# Reading a minibinder's interface with groES

The target is the protein groES from Tracheophyta, the vascular plants.

Target sequence: MASIASRFTPLLDRVLVEKLVPPAKSVGGVLLPETQKHINAGTVVAVGQGVYNTDGEIVPNLCKVGDKVLLPDWGGVEIKLEDKSYEVFRDKSILAIMSDFE

Starting minibinder: SEVFRFSKALRVELRQLAPKMFRLIFRDGKSRLAITVRARSSRFRDRMRRFLRRLQRQPGLSDATVIYRILRAIQRNAQQ

Predicted complex (target, then binder):
């Protein structure tokens, strides 16, 4: 796809998250049909470089592009791009990173 | 680490990786899902353990409901 990362570069500790759109019944990997609208989750689509520490060095963000993440219930900034909804969070506000084993 | 059984198929392992970093591993037969949690406080472990034990004792919950409640608990307790 024409990369959203080429059009939107989060600054510093910001990460751009594409929100999980609940399907009618199921999502591969996580089966929570009745509860999907109550779980705030998404996929990281762009990340900033990180924050400067007191020594002037960049501390990289924990999240990486492609990570599936659990988000706080609020505190994100909603952005609509090309008819899709995204939210910007601080990396430290991301609660959890989800990964599949095997 | 500590393993909690919720049904014949569903087990959840709680593992501490660092003082404020934890992993919950959901196993459903052959499938595995790991959730790595960055907690605000090391108290996440004890709070999560208490929650998982209480949930384990509740009868009649589907695996989907159990998973949902655990995800909500992660969301709440990781911020505290």
């Amino acid at each position: 796809m024409a990369s959203i990362a080429s059009r939107f570069t989060p600054l510093l500790d910001r990460v751009l998250v594409e929100k999980l759109v609940p399907p009618a019944k199921s999502v591969g990997g996580v089966l929570l049909p009745e509860t999907q609208k109550h779980i705030n989750a998404g996929t990281v689509v762009a990340v900033g470089q990180g924050v400067y520490n007191t020594d002037g060095e960049i501390v990289p963000n924990l999240c990486k592009v492609g990570d599936k993440v659990l988000l706080p219930d609020w505190g994100g900034v909603e952005i609509k791009l090309e008819d899709k909804s995204y939210e910007v969070f601080r990396d430290k506000s991301i609660l959890a990173i989800m990964s599949d084993f095997e | 680490s500590e393993v909690f059984r919720f049904s014949k198929a569903l087990r959840v392992e709680l593992r501490q990786l660092a003082p404020k970093m934890f992993r919950l591993i959901f196993r459903d037969g052959k499938s595995r899902l790991a959730i790595t949690v960055r907690a605000r406080s090391s108290r996440f472990r004890d709070r999560m353990r208490r929650f998982l034990r209480r949930l384990q004792r509740q009868p009649g919950l589907s695996d989907a409901t159990v998973i949902y409640r655990i995800l909500r608990a992660i969301q709440r307790n990781a911020q505290q």

Every structure and binding effect described here was computed rather than measured.

## The strands facing the target's C-terminal stretch

The first variant, I25K, replaced binder Ile25, which rested against target Phe101. It was predicted to bind more strongly than the starting design and became the template, the design on which further replacements were made. Lys25 still touched Phe101. Its long hydrocarbon stem may cover the ring while its charged tip suits the surrounding water.

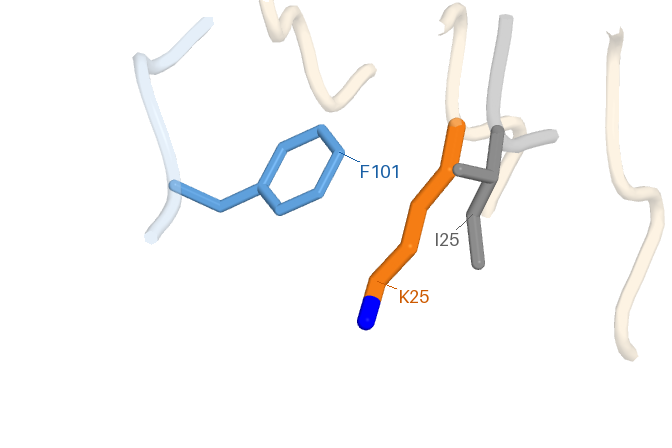
I25K beside target Phe101, with the old side chain in gray, the new one in orange and the target in blue. Each close-up shows one of several predicted models, with close polar atoms joined by dashes; a bond that most other predictions lack is treated as absent in the text.

R38L replaced binder Arg38, which touched target Leu62 and Lys92, formed a salt bridge with Asp91, and hydrogen-bonded to the backbones of Asp91 and Leu95. The computed verdict was a loss, so the template stayed. Leu38 kept only the backbone bond to Leu95. A short, uncharged side chain cannot form the salt bridge, which probably contributed to the decline.

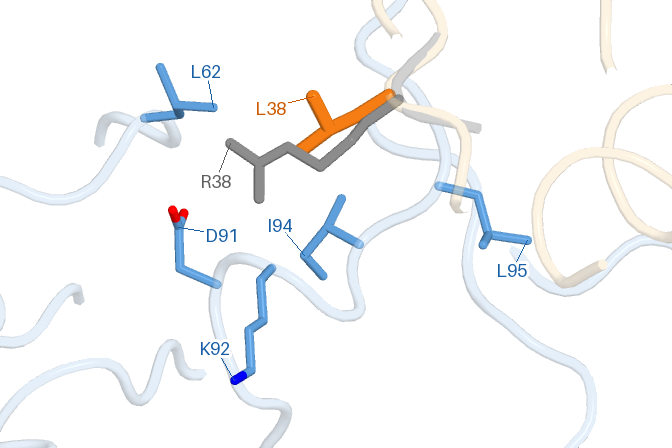
R38L with target Leu62, Asp91, Lys92, Ile94 and Leu95.

Binder Arg32 lay against target Phe101 and Glu102 and hydrogen-bonded to the latter's backbone. The predicted effect of R32I on binding was negative, and it was dropped. Ile32 only grazed target Ser99, Asp100 and Phe101, suggesting that it lacked the reach to hold this tail.

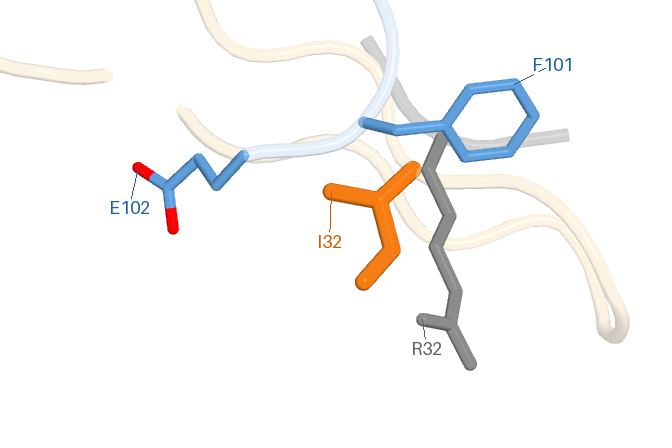
R32I with target Phe101 and Glu102.

R32V tried valine in place of the same arginine, with its contacts to target Phe101 and Glu102. Here the call was that modelled binding went down, and Arg32 stayed. Val32 touched Phe101 and made a backbone hydrogen bond with it, but lost Glu102. Both variants suggest that a long, positive side chain suits the target's acidic end better than a short, branched one.

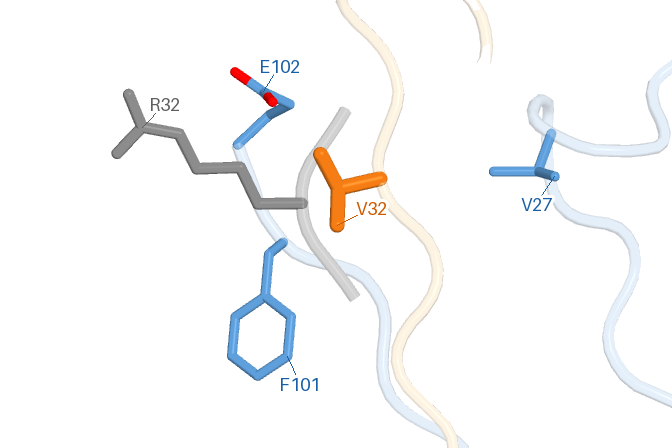
R32V with target Val27, Phe101 and Glu102.

I35V shortened binder Ile35, which sat against target Met98. Compared with the template, the variant was predicted to be better, and it was carried forward. Val35 kept the Met98 contact, so the contacts alone do not explain the gain. Valine may fit more comfortably while keeping the branched shape that favors a strand.

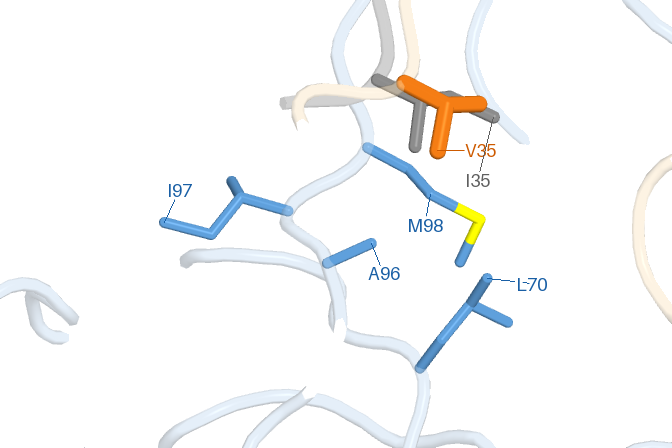
I35V with target Leu70, Ala96, Ile97 and Met98.

## The helix and the patch around target Phe101

T65E replaced Thr65, a residue in the binder's second helix with no consistent target contact. This variant was expected to bind more strongly than the template and took its place. Glu65 formed a salt bridge with target Lys37. The likely benefit was a negative charge on a side chain long enough to reach that loop.

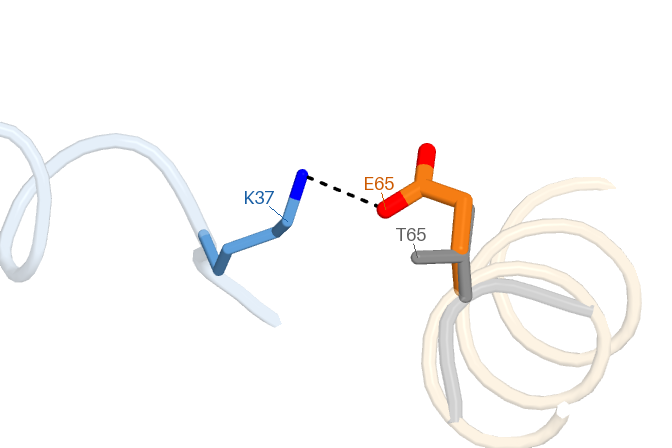
T65E with target Lys37.

K25W exchanged binder Lys25, which leaned on target Phe101, for tryptophan. The predicted verdict was neutral, and lysine remained. Trp25 also touched Phe101, but pairing aromatic rings apparently offered no net advantage.

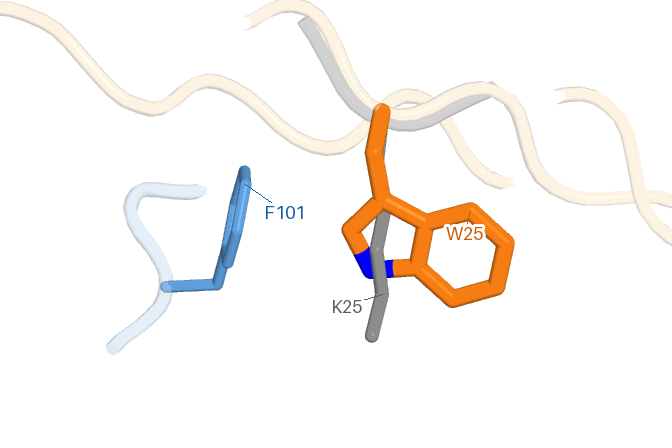
K25W with target Phe101.

In the helix, binder Gln75 hydrogen-bonded to the backbones of target Asn40 and Leu71 and touched Leu95. The computed effect of Q75T on binding was neutral, leaving the template unchanged. Thr75 retained the Leu95 contact without the hydrogen bonds. Those bonds may add little overall, since polar groups must give up bonds to water to form them.

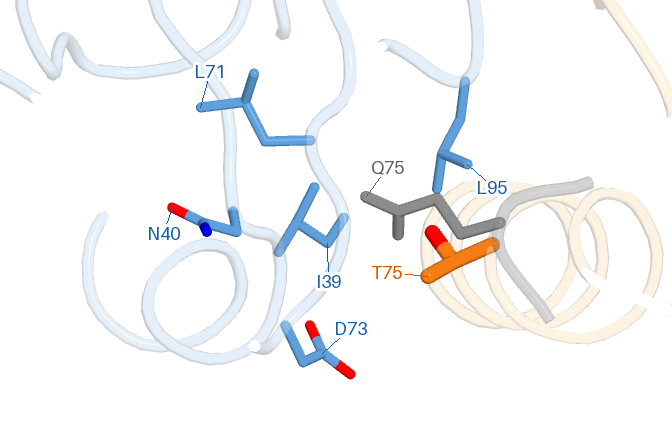
Q75T with target Ile39, Asn40, Leu71, Asp73 and Leu95.

R27K replaced Arg27, another binder strand residue touching target Phe101. Predicted binding was flat, and the arginine was retained. Lys27 made no lasting contact with the target, which suggests that this part of the Phe101 patch was dispensable.

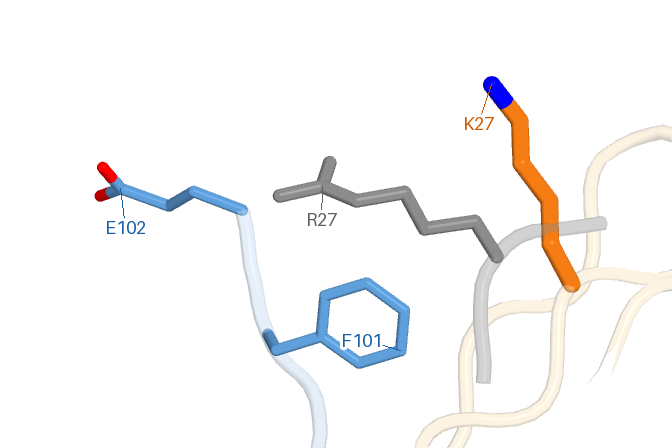
R27K with target Phe101 and Glu102.

Y68L removed the ring of binder Tyr68, which met target Lys37 and Ile39. Against the template, it came out equivalent in the prediction and was not adopted. Leu68 touched target Thr35 and His38 instead. Elsewhere, binder Ser31 and Leu33 gained contacts with target Gly29 and Val27, respectively, and binder Arg32 formed a backbone hydrogen bond with target Gly28. These additions may have offset what was lost.

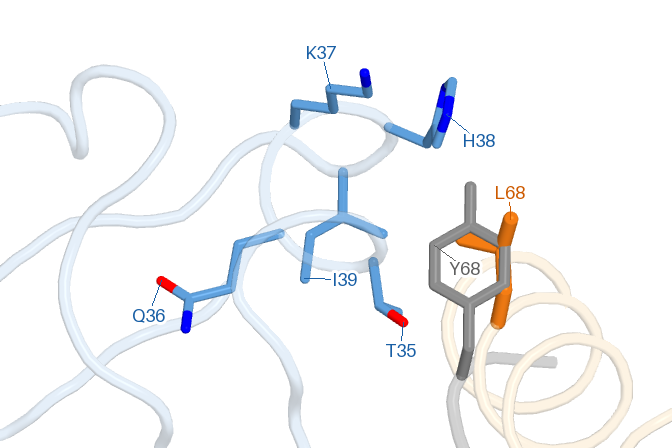
Y68L with the target stretch from Thr35 to Ile39.

R72P replaced binder Arg72, which lay against target Ile39 and formed a salt bridge with Asp73. The variant was predicted to bind far less strongly than the template and was discarded. It could not be placed reliably on the target, so its contacts are unknown. Proline lacks both the charge and the backbone NH used in helical hydrogen bonding, so the damage may have extended to the helix itself.

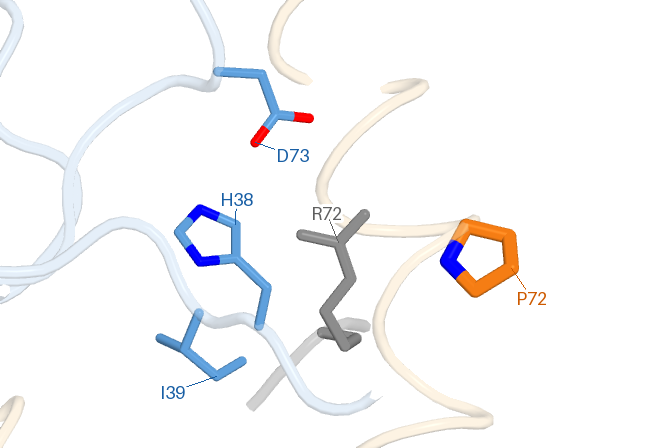
R72P laid onto the template's pose, with target His38, Ile39 and Asp73.

## Side chains along the paired strands

V35S put serine in place of binder Val35, the neighbor of target Met98. The computed verdict was a large loss, and valine stayed. No dependable bound arrangement emerged. Since both isoleucine and valine supported the Met98 contact, serine was probably too small and polar for this greasy site.

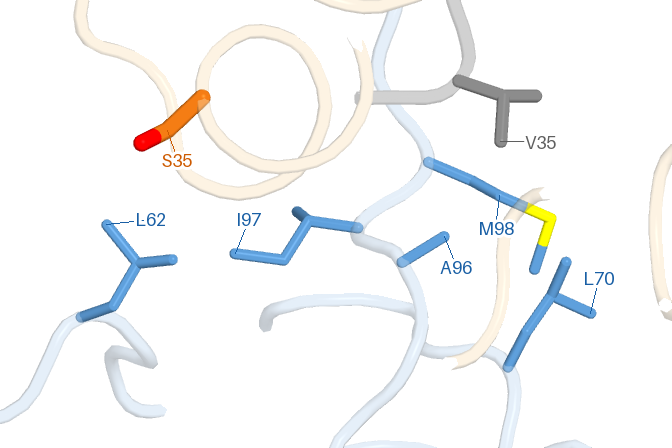
V35S laid onto the template's pose, with target Leu62, Leu70, Ala96, Ile97 and Met98.

V37Y enlarged binder Val37, which touched target Ala96. Its predicted effect on binding was strongly negative, so the template was kept. Tyr37 still met Ala96, and binder Ile67 and Gln79 gained contacts with target Val30 and Asp73, respectively. However, binder Arg38 lost its contact with target Lys92 and its backbone bond to Leu95. The bulky ring may have pried apart this end of the strand pairing.

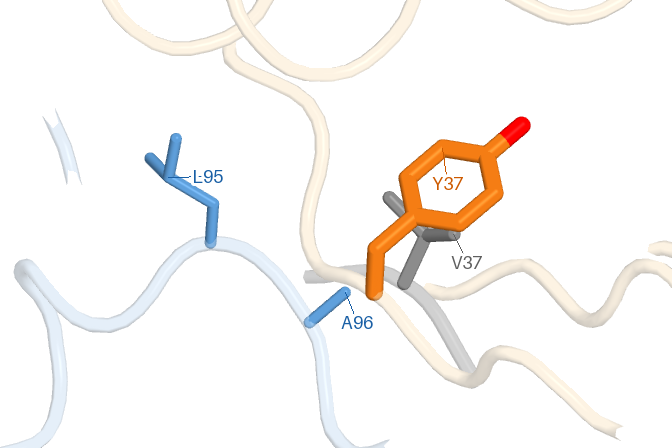
V37Y with target Leu95 and Ala96.

## The target's loops and the flanks of the interface

I67N replaced binder Ile67, which had touched target Leu32 in the starting design but had no stable partner in the template. Predicted binding went up, and the variant became the template. Asn67 touched target Val30 and hydrogen-bonded to the backbone of Leu31. Binder Ser31 also bonded to the backbone of target Gly29, while binder Leu33 and Ala64 met target Gly28 and Leu32, respectively. The new amide may have helped settle this loop against the binder.

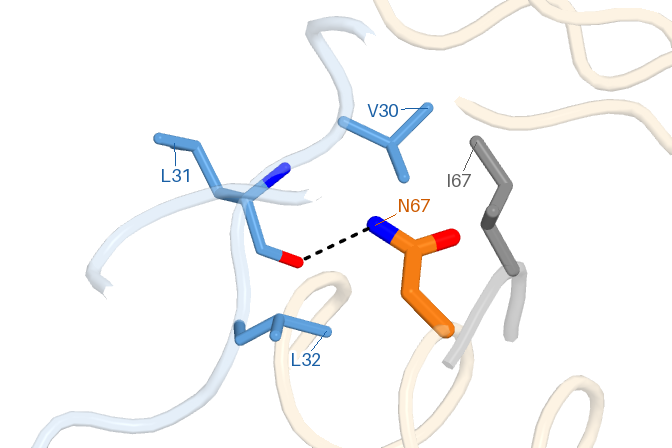
I67N with target Val30, Leu31 and Leu32.

K25Y returned to binder Lys25 and its contact with target Phe101. The variant and the template were computed to be about equal, so lysine stayed. Tyr25 kept the contact and, like tryptophan, seemed to gain nothing from its ring.

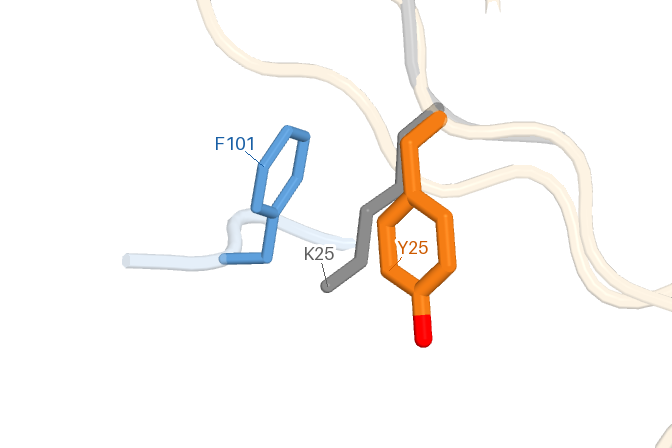
K25Y with target Phe101.

Q79I replaced binder Gln79, which rested on target Leu95. The variant was predicted to bind about as strongly as the template and was not kept. Ile79 touched the same leucine. So near the binder's end, the position may be too exposed for extra hydrophobicity to matter.

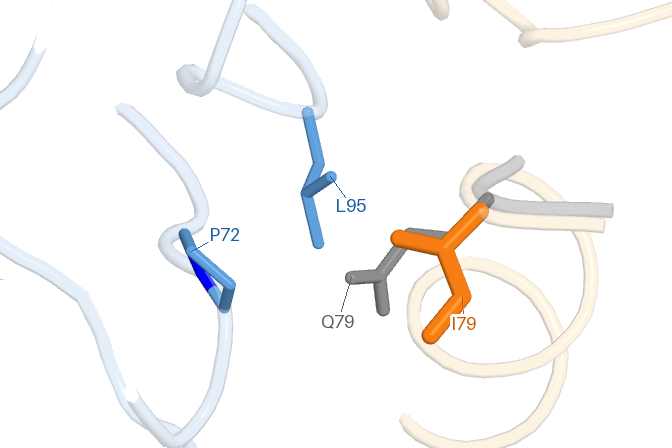
Q79I with target Pro72 and Leu95.

## The whole interface

The best design carried I25K/I35V/T65E/I67N. It was predicted to bind far better than the starting design, with a confidently modelled interface.

Final sequence: SEVFRFSKALRVELRQLAPKMFRLKFRDGKSRLAVTVRARSSRFRDRMRRFLRRLQRQPGLSDAEVNYRILRAIQRNAQQ

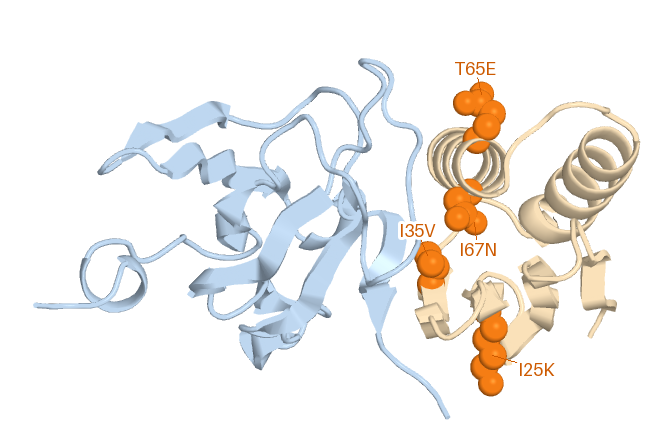
The final complex, with the target in pale blue, the binder in pale orange and the side chains changed by I25K/I35V/T65E/I67N as orange spheres.

The predictions favor a binder that pairs a strand with the target, joining the backbones of binder Ala34, Thr36 and Arg38 to target Ser99, Ile97 and Leu95. Along that strand, they favor compact hydrophobic valines at 35 and 37, arginine at 38 for target Asp91, and arginine at 32 for the target's tail. Beside target Phe101, lysine at binder position 25 is preferred to isoleucine, and aromatic rings do about as well as lysine.

On the binder's helix, the predictions favor polar side chains with specific partners: glutamate at 65 for target Lys37, asparagine at 67 for the backbone of target Leu31, and possibly arginine at 72 for target Asp73, though only proline was compared there. Binder positions 27, 68, 75 and 79 each tolerated the replacement tried. The choices expected to weaken binding are shorter hydrophobic residues at 32 or 38 and, above all, serine at 35, a bulky ring at 37 or proline at 72.